Target, a bacterial CENP-V/GFA domain-containing protein (residues unprefixed below): MADTLKGACLCGGVNYEVADPEAMGYCHCTRCQRWTGSHLAGVVVAEENFTVTDGGDLIETYESEFAPRNFCRNCGSSIYDDLGGKYFVAAGLMKDLDMTPSFHLQVAYKAPWEEIGDSAPQFDENPPG

Starting antibody Fv (heavy chain H: and light chain L:, each numbered sequentially): VH: EVQLQQSGTVLARPGASVKMSCKASGYTFTDYAMHWVKQRPGQGLEWIGTILLVIDIPSYNQKFKGKAKLTAVTSASTAYMEVSSLTNEDSAVYYCTRSAPRLPYTMEYWGQGTSVTVSS VL: DVLMTQTPLSLPVSLGDQASISCRSSQSLLAENGNNMLEWYLQKPGQSPKLLIYKASNRASGVPDRFSGSGSGTDFTLKISRVEAEDLGVYYCFQTDDSLTFGGGTKLEIK

Here is the predicted structure of the unmutated complex.
């Protein structure tokens, strides 16, 4: 059976489904920190397996020279960013998510007050573009 | 004992495709990135692309987008590269190379190379 | 793409000489974390390349201390304090800051 996860933003206006999630992990880069206030926990999923079921008109994109950041313009919830053919979907919006994190990206930029408490592989530098 | 065993020499015709393999052993396959590097006879090194195996995301040198395709079968600890629409310019030795721990762009272990010759 | 220019293309030396190889990038390789994202590789005749230096100045495991890397930003140097026969081959710089690219190579050979 393919796994399907449901997610919603803080205000409930944006609703989506993630089918066949591929991995869960953390990005510790300064951009994720500036966007969310801490590292970003996310689920990697193919773009075709991420479906906005309601409130897509509330999703606004902040364009930067790095990955575009997609959020709910009403409540500010971080929804996903783009990993070149796949999405990194914010894990905290999916209440029933029970995946075990399997990677840490950009650990060279990790905030000194954050603590990595697992043994998942750590990558210090930029991921492939 | 990290080993990268690459598939054997290929003789190909122009316009064909070749898919070569790189079988890894001696480490946890998905903990590292795998790169592919091209070297034409008597020429320098050229980065083709990288696959970050934990999330199965390839990235490519712009020159090789559409020319090379990087994939992997994690259950077999094997990375693949397919080179399509072969011409004489594709005649080269192709290396797979595994990243250093924690440094996905630092190429620490190298395979022996796969020689591809495209003859008209 | 970051253009990497190595000089000289060929460097004839006598055994025991000091050798110096230059690598220049078309843009700064100094990352936000303070690291210079520049590496050096040696390819001996008939062999696969081998990592010598990463982050501009750090020797890889097993690399003799006669090899040293220096530089920052756009200008980098690899020095070999006393060239030995096993050091002969082609040296490549490699940038890891953006869209990974090799320099054109410098052939170290005996006069």
């Amino acid at each position: 059976m393919a796994d399907t996860l449901k997610g919603a933003c803080l205000c409930g206006g944006v609703n989506y489904e993630v089918a066949d999630p591929e991995a869960m992990g953390y990005c510790h880069c300064t951009r994720c920190q500036r966007w969310t206030g801490s590292h970003l926990a996310g689920v990697v999923v193919a773009e075709e397996n991420f479906t906005v079921t309601d409130g897509g008109d509330l999703i606004e994109t902040y364009e930067s020279e790095f990955a575009p950041r997609n959020f709910c313009r009403n409540c500010g919830s971080s929804i996903y960013d783009d990993l070149g053919g796949k999405y990194f979907v914010a894990a905290g919006l999916m209440k029933d998510l029970d995946m075990t994190p399997s990677f840490h990206l950009q650990v060279a930029y990790k905030a000194p007050w954050e603590e990595i408490g697992d043994s998942a592989p750590q990558f210090d530098e930029n991921p492939p573009g | 004992e990290v080993q990268l065993q690459q598939s054997g020499t290929v003789l190909a015709r122009p316009g064909a495709s070749v898919k070569m393999s790189c079988k890894a052993s001696g480490y946890t396959f998905t903990d590292y990135a795998m790169h592919w590097v091209k070297q034409r006879p008597g020429q320098g090194l050229e980065w083709i692309g990288t696959i970050l195996l934990v999330i199965d995301i390839p990235s490519y040198n712009q020159k090789f987008k559409g020319k090379a395709k990087l994939t992997a079968v994690t259950s077999a600890s094997t990375a693949y590269m397919e080179v399509s629409s072969l011409t004489n310019e594709d005649s080269a030795v192709y290396y797979c190379t595994r990243s250093a721990p924690r440094l996905p762009y630092t190429m620490e272990y190298w395979g022996q190379g796969t020689s591809v010759t495209v003859s008209s | 793409d970051v253009l990497m220019t190595q000089t000289p293309l060929s460097l004839p030396v006598s055994l025991g000489d000091q050798a110096s190889i230059s690598c220049r990038s078309s843009q700064s390789l100094l990352a936000e974390n303070g690291n210079n994202m520049l590496e050096w590789y040696l390819q001996k005749p008939g062999q696969s390349p081998k990592l010598l230096i990463y982050k501009a100045s750090n020797r890889a495991s097993g690399v003799p201390d006669r090899f040293s890397g220096s530089g920052s930003g756009t200008d980098f140097t690899l020095k070999i304090s006393r060239v030995e026969a096993e050091d002969l081959g082609v040296y490549y710089c490699f940038q890891t800051d953006d869209s990974l690219t090799f320099g054109g190579g410098t052939k170290l050979e005996i006069k």

All structures and binding changes here come from a computer model's assessment of predicted interfaces, not from measurement.

## Candidate 1

Changing H:isoleucine 55 to leucine, H:arginine 102 to aspartate and H:proline 104 to glutamate is predicted to diminish binding sharply. No reliable pose emerges. Originally, H:Ile55 packs against the target's Val44 and Phe103, H:Pro104 against Phe123, and H:Arg102 forms a salt bridge with Asp124. Two new acids near Asp124 and Glu125 plausibly cause repulsion.

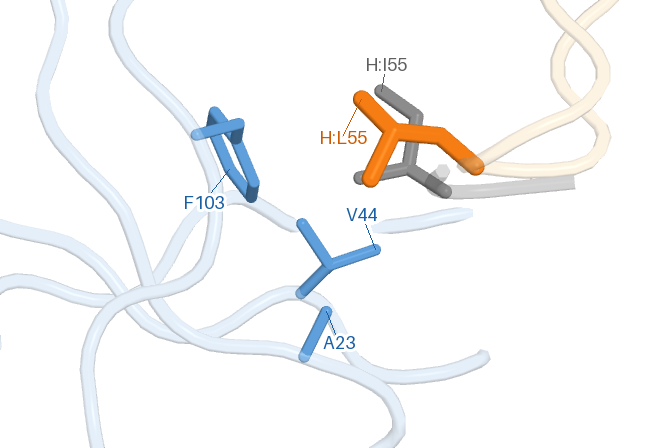
H:isoleucine 55 to leucine beside Ala23, Val44 and Phe103, with the old side chain gray, the new orange and target residues blue. Dashes in these pictures mark polar contacts in a single prediction; the discussion ignores those that don't recur across predictions.

## Candidate 2

With H:arginine 102 to asparagine, H:leucine 103 to proline and H:proline 104 to tyrosine, computed binding goes down steeply. The placement is uncertain. Asparagine cannot reproduce the salt bridge to Asp124, which H:Leu103 also contacts, and moving a proline may reshape CDR-H3.

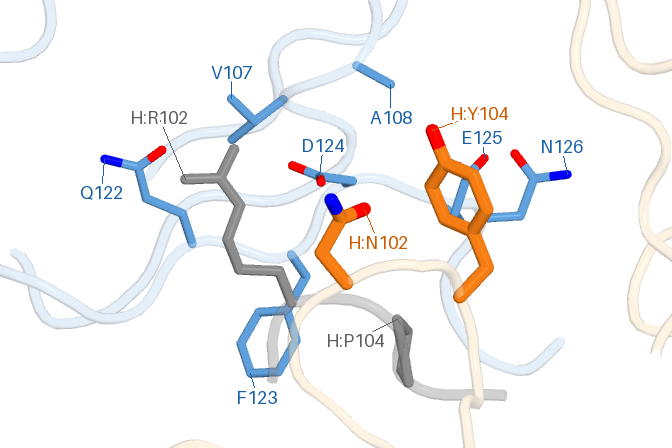
H:arginine 102 to asparagine and H:proline 104 to tyrosine, overlaid on the earlier pose near Gln122 through Asn126.

## Candidate 3

H:leucine 52 to lysine, H:serine 59 to lysine and L:glutamate 32 to arginine come out far behind in the prediction. H:Leu52 originally packs against Phe123, H:Ser59 meets Gly129, and L:Glu32 grazes Thr30 and Tyr109. A charge against Phe123 could be costly, but there is no dependable pose to check.

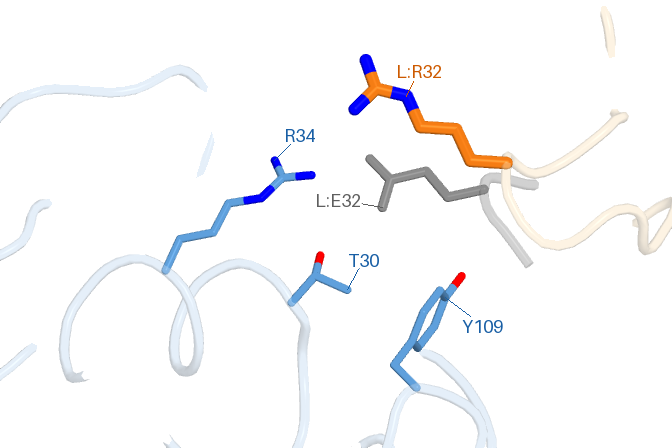
L:glutamate 32 to arginine, overlaid on the earlier pose near Thr30, Arg34 and Tyr109.

## Candidate 4

Together, H:threonine 50 to isoleucine, H:valine 54 to threonine and H:leucine 103 to phenylalanine are expected to hurt badly. The original residues contact Pro128, Phe103 and Asp124, respectively. The model cannot settle this complex, so crowding and a hydroxyl against Phe103 are only possible explanations.

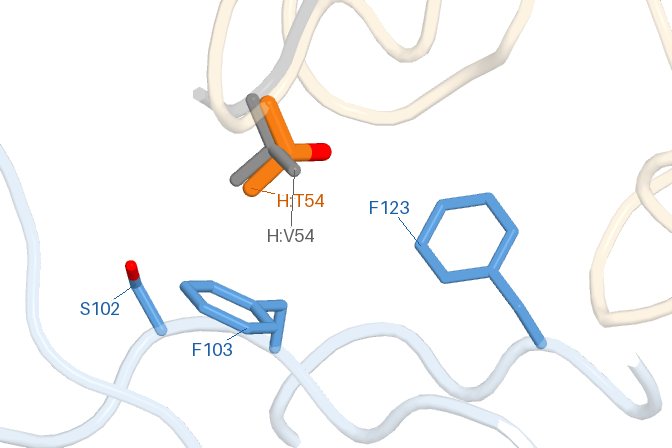
H:valine 54 to threonine beside Ser102, Phe103 and Phe123.

## Candidate 5

H:aspartate 31 to leucine, H:serine 59 to asparagine and H:arginine 102 to leucine are computed to be very unfavorable. Again, no trustworthy pose results. Leucine cannot supply the arginine's salt bridge or side-chain hydrogen bonding, though disturbed contacts with Pro121 (H:Asp31) and Gly129 (H:Ser59) could also matter.

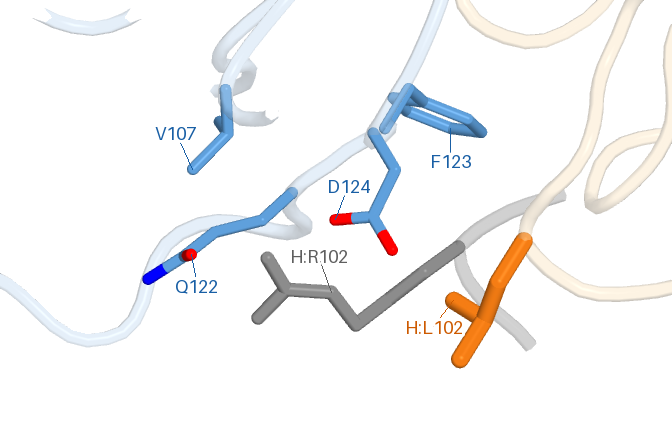
H:arginine 102 to leucine beside Val107, Gln122, Phe123 and Asp124.

## Candidate 6

H:aspartate 56 to glutamate, H:proline 104 to glycine and H:tyrosine 105 to glycine come out ahead in the prediction. All three carry forward into the current lead.

Local contacts do not explain this. The glycines give up Phe123 and Asn126 through Pro128, and H:Glu56 loses its predecessor's backbone hydrogen bond to Lys86. However, the pose shifts: H:His35 hydrogen-bonds to Glu125, H:Val54 reaches Phe123 and L:Ala31 meets Tyr109. A more flexible loop may permit this reseating.

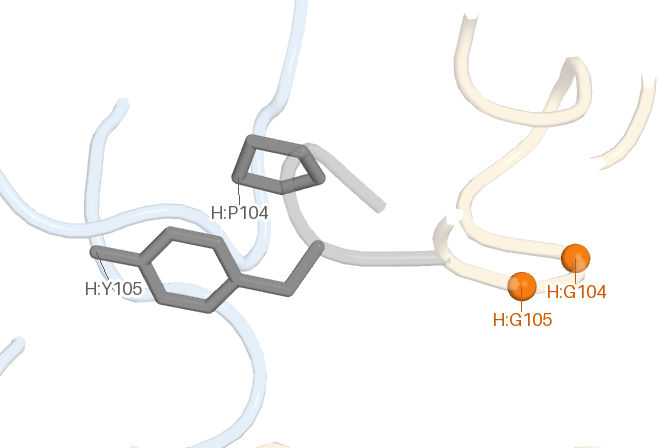
H:proline 104 to glycine and H:tyrosine 105 to glycine, with the old binder overlaid on the new pose and no target residue close enough to draw.

## Candidate 7

Computed binding drops heavily with H:glutamate 56 to aspartate, H:glycine 105 to histidine and L:aspartate 98 to glutamate. In the current lead, H:Glu56 only brushes Lys86, L:Asp98 brushes Phe66, and H:Gly105 has no lasting contact. Neither these contacts nor the uncertain new pose explains the loss.

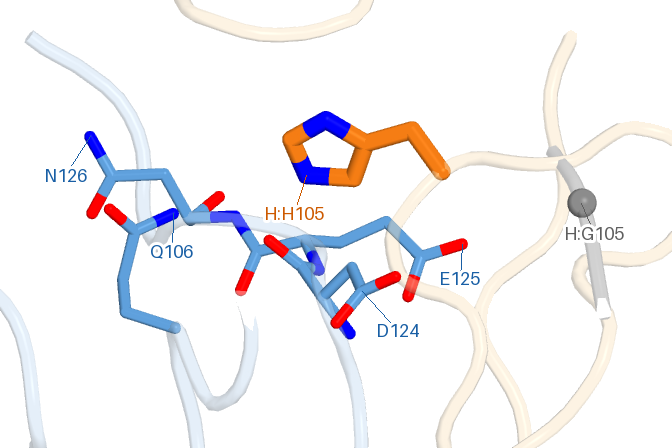
H:glycine 105 to histidine, overlaid on the earlier pose near Asp124, Glu125 and Asn126.

## Candidate 8

H:isoleucine 57 to phenylalanine, H:serine 59 to alanine and L:asparagine 33 to proline are predicted to diminish binding greatly. No convincing pose forms. A ring may fit poorly where H:Ile57 meets Leu83, Lys86 and Pro128, which H:Ser59 also touches. Proline cannot donate the hydrogen bonds L:Asn33 makes to the Ala108 and Lys110 backbone.

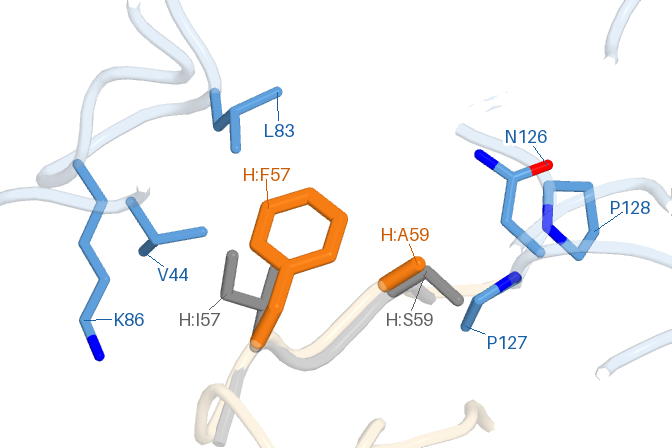
H:isoleucine 57 to phenylalanine and H:serine 59 to alanine near Leu83, Lys86 and Pro128.

## Candidate 9

H:glycine 104 to methionine, H:glycine 105 to histidine and L:aspartate 98 to glutamate are predicted to boost binding. This becomes the current lead.

The pose shifts, and two idle positions join the interface. H:Met104 lies along Phe123 and Glu125 through Pro127, while H:His105 packs against Glu125 and Pro128 and hydrogen-bonds to the Asn126 backbone. H:Trp47 and H:Thr50 also meet Pro128, but L:Glu98 only skims the target's tail.

Candidate 7 shares two of these substitutions, so context matters. Flexible, nonpolar methionine plausibly anchors the loop, although the candidates also differ at H:56.

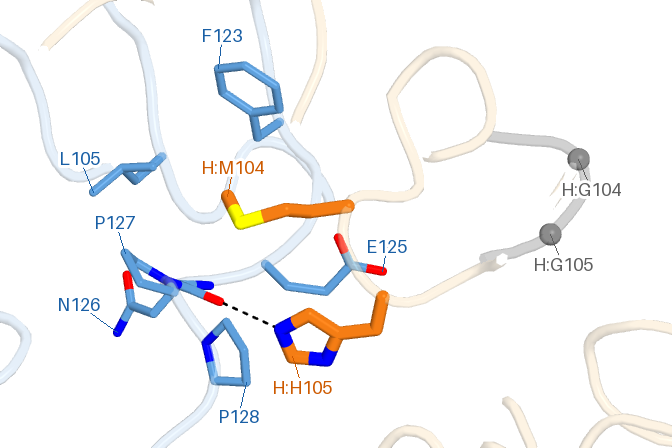
H:glycine 104 to methionine and H:glycine 105 to histidine near Phe123 and Glu125 through Pro128, with the old binder overlaid on the new pose.

## Candidate 10

Computed binding goes up with H:glutamate 56 to aspartate, H:arginine 102 to tyrosine and H:methionine 107 to leucine. The current lead takes all three.

H:Tyr102 sacrifices the salt bridge but keeps the backbone pairing with Asp124, and adds Phe123 to its packing against Val107, Gln122 and Asp124. A broad ring may suit this partly nonpolar surface. H:Asp56 regains the backbone hydrogen bond to Lys86, and H:Ile55 recovers Val44. H:107 makes no steady contact before or after. Individual contributions remain unresolved.

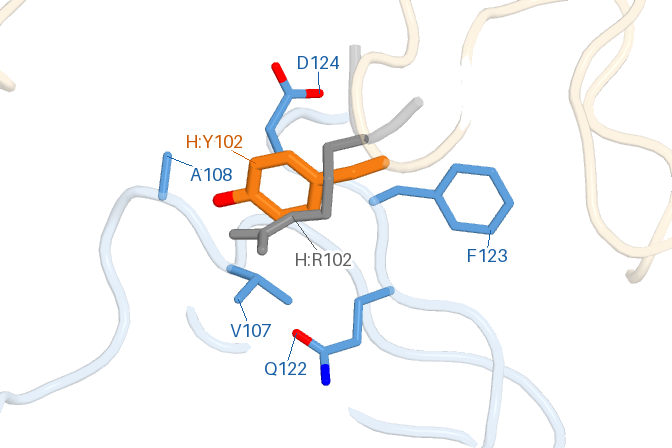
H:arginine 102 to tyrosine beside Val107, Gln122, Phe123 and Asp124.

## Candidate 11

H:isoleucine 57 to valine, H:leucine 103 to serine and L:alanine 31 to isoleucine are computed to be strongly unfavorable. The shorter H:Val57 loses Leu83, and H:Tyr102 loses Val107, Gln122 and Phe123. L:Ile31 still only grazes Tyr109. New polar contacts, including H:Ser103 with Glu125, apparently cannot replace that packing.

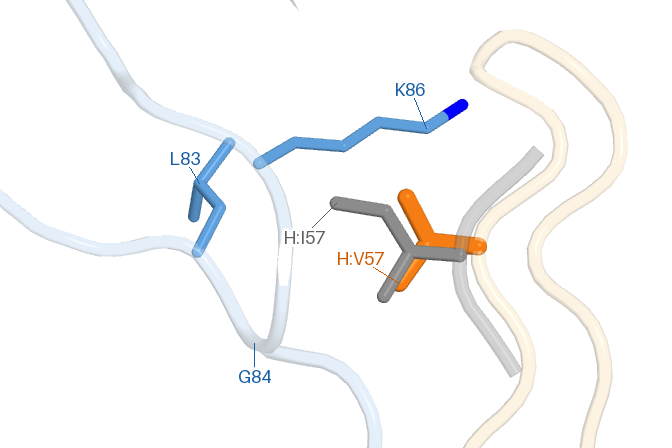
H:isoleucine 57 to valine beside Leu83, Gly84 and Lys86.

## Candidate 12

The prediction puts H:aspartate 31 to lysine, H:isoleucine 55 to leucine and H:isoleucine 57 to valine far behind. H:Lys31 slips from Pro121, H:Leu55 loses Val44 and the Lys86 hydrogen bond, and H:Val57 leaves Leu83 and scarcely reaches Lys86. Neighboring H:Val54 also loses Phe103. This patch seems sensitive to side-chain shape as well as hydrophobicity.

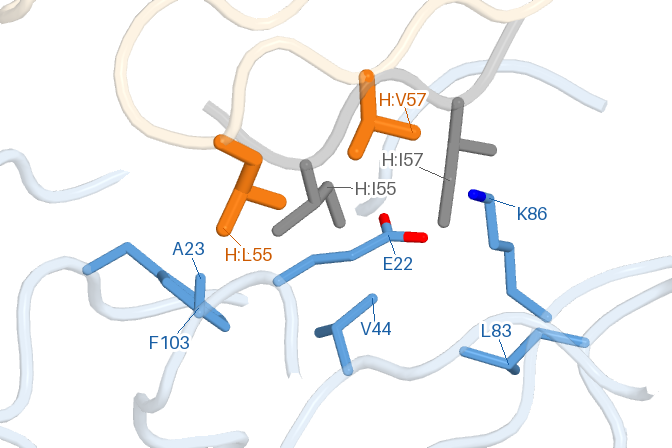
H:isoleucine 55 to leucine and H:isoleucine 57 to valine near Val44, Leu83, Lys86 and Phe103.

## Candidate 13

H:leucine 52 to methionine, H:valine 54 to proline and H:tyrosine 102 to leucine are expected to hurt considerably. H:Leu102 keeps the tyrosine's partners, and H:Met52 adds Phe103 and Leu105. However, H:Pro54 trades Ser102 and Phe103 for Phe123, while H:Ile55 and H:Asp56 lose their backbone hydrogen bonds to Lys86. Proline may distort CDR-H2.

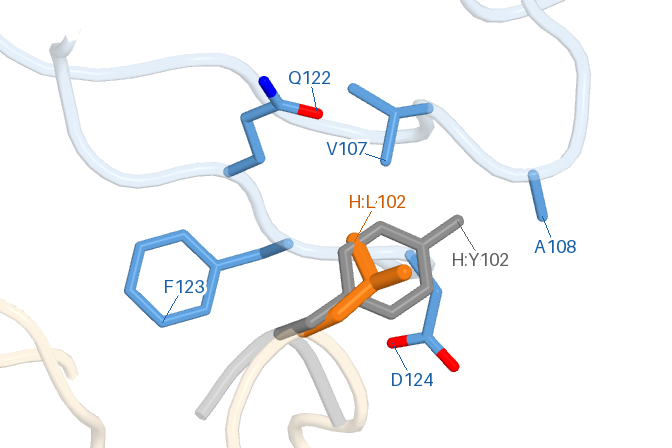
H:tyrosine 102 to leucine beside Val107, Gln122, Phe123 and Asp124.

## Candidate 14

With H:tyrosine 102 to glycine, H:methionine 104 to glutamate and H:histidine 105 to asparagine, computed binding plunges. H:Gly102 retains only the backbone pairing, H:Glu104 loses Asn126 and Pro127, and H:Asn105 hardly engages. H:Trp47 and H:Thr50 release Pro128. Lost packing, plus an acid beside Glu125, probably outweighs a new salt bridge from H:Asp56 to Lys86.

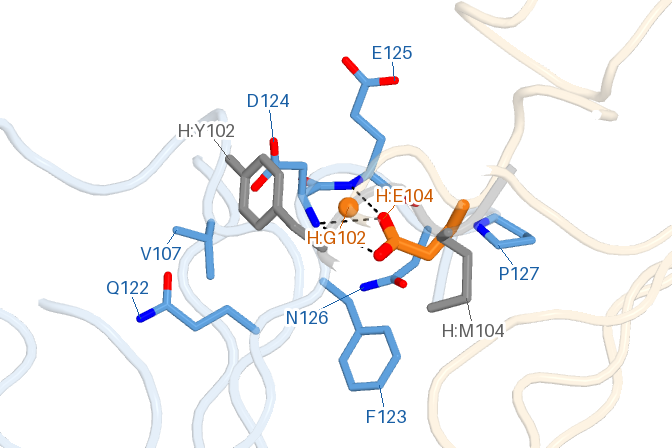
H:tyrosine 102 to glycine and H:methionine 104 to glutamate near Val107 and Gln122 through Pro127.

## Candidate 15

H:aspartate 31 to isoleucine, H:tyrosine 102 to arginine and H:histidine 105 to arginine come out behind in the prediction. H:Ile31 keeps Pro121, and H:Arg105 preserves the histidine's contacts while adding a hydrogen bond to the Pro127 backbone. H:Arg102 restores the Asp124 salt bridge but gives up Val107 and Phe123, and H:Ile55 loses Val44. Once more, packing seems to count for more than added polar contacts.

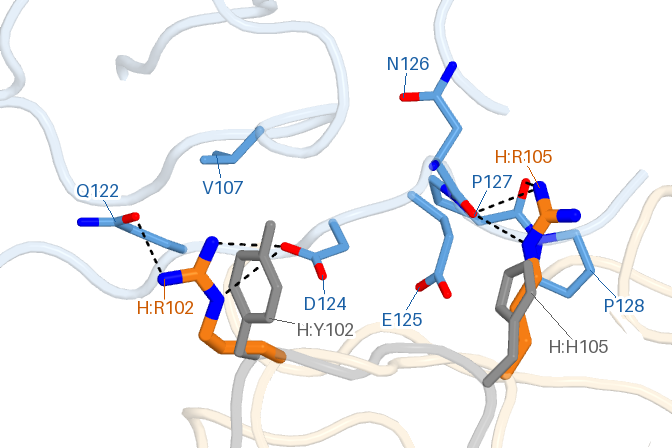
H:tyrosine 102 to arginine and H:histidine 105 to arginine near Val107, Gln122 and Asp124 through Pro128.

## What the predictions favor

Candidate 10 is the best overall, far ahead of the start in predicted binding and with a confidently modelled interface. Its net changes are H:Tyr102, H:Met104, H:His105, H:Leu107 and L:Glu98.

Final sequence: VH: EVQLQQSGTVLARPGASVKMSCKASGYTFTDYAMHWVKQRPGQGLEWIGTILLVIDIPSYNQKFKGKAKLTAVTSASTAYMEVSSLTNEDSAVYYCTRSAPYLMHTLEYWGQGTSVTVSS VL: DVLMTQTPLSLPVSLGDQASISCRSSQSLLAENGNNMLEWYLQKPGQSPKLLIYKASNRASGVPDRFSGSGSGTDFTLKISRVEAEDLGVYYCFQTDESLTFGGGTKLEIK

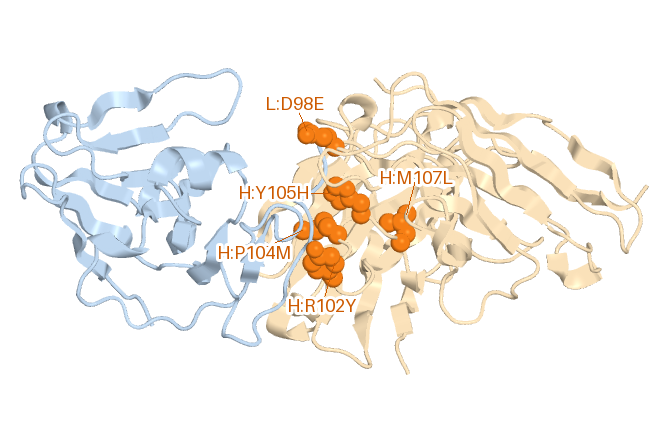
The final complex, with the target pale blue, the binder pale orange and side chains differing from the start as orange spheres.

The predictions favor covering two target surfaces, though no substitution was tested alone. Along the tail from Gln122 to Pro128, they favor an aromatic H:Tyr102 with backbone pairing to Asp124, a long nonpolar H:Met104, and an H:His105 that both packs and hydrogen-bonds. H:Leu52 adds nonpolar cover for Phe123 and Pro127, while H:Trp47, H:Thr50 and L:Leu100 surround Pro128.

On the patch formed by Val44, Leu83, Lys86 and Phe103, they favor beta-branched H:Val54, H:Ile55 and H:Ile57, with the backbone of H:Ile55 and H:Asp56 hydrogen-bonding to Lys86.

The modelled losses argue against acids at H:102 or H:104, proline at H:54, reshaping either isoleucine, and trading broad packing for an extra salt bridge or hydrogen bond.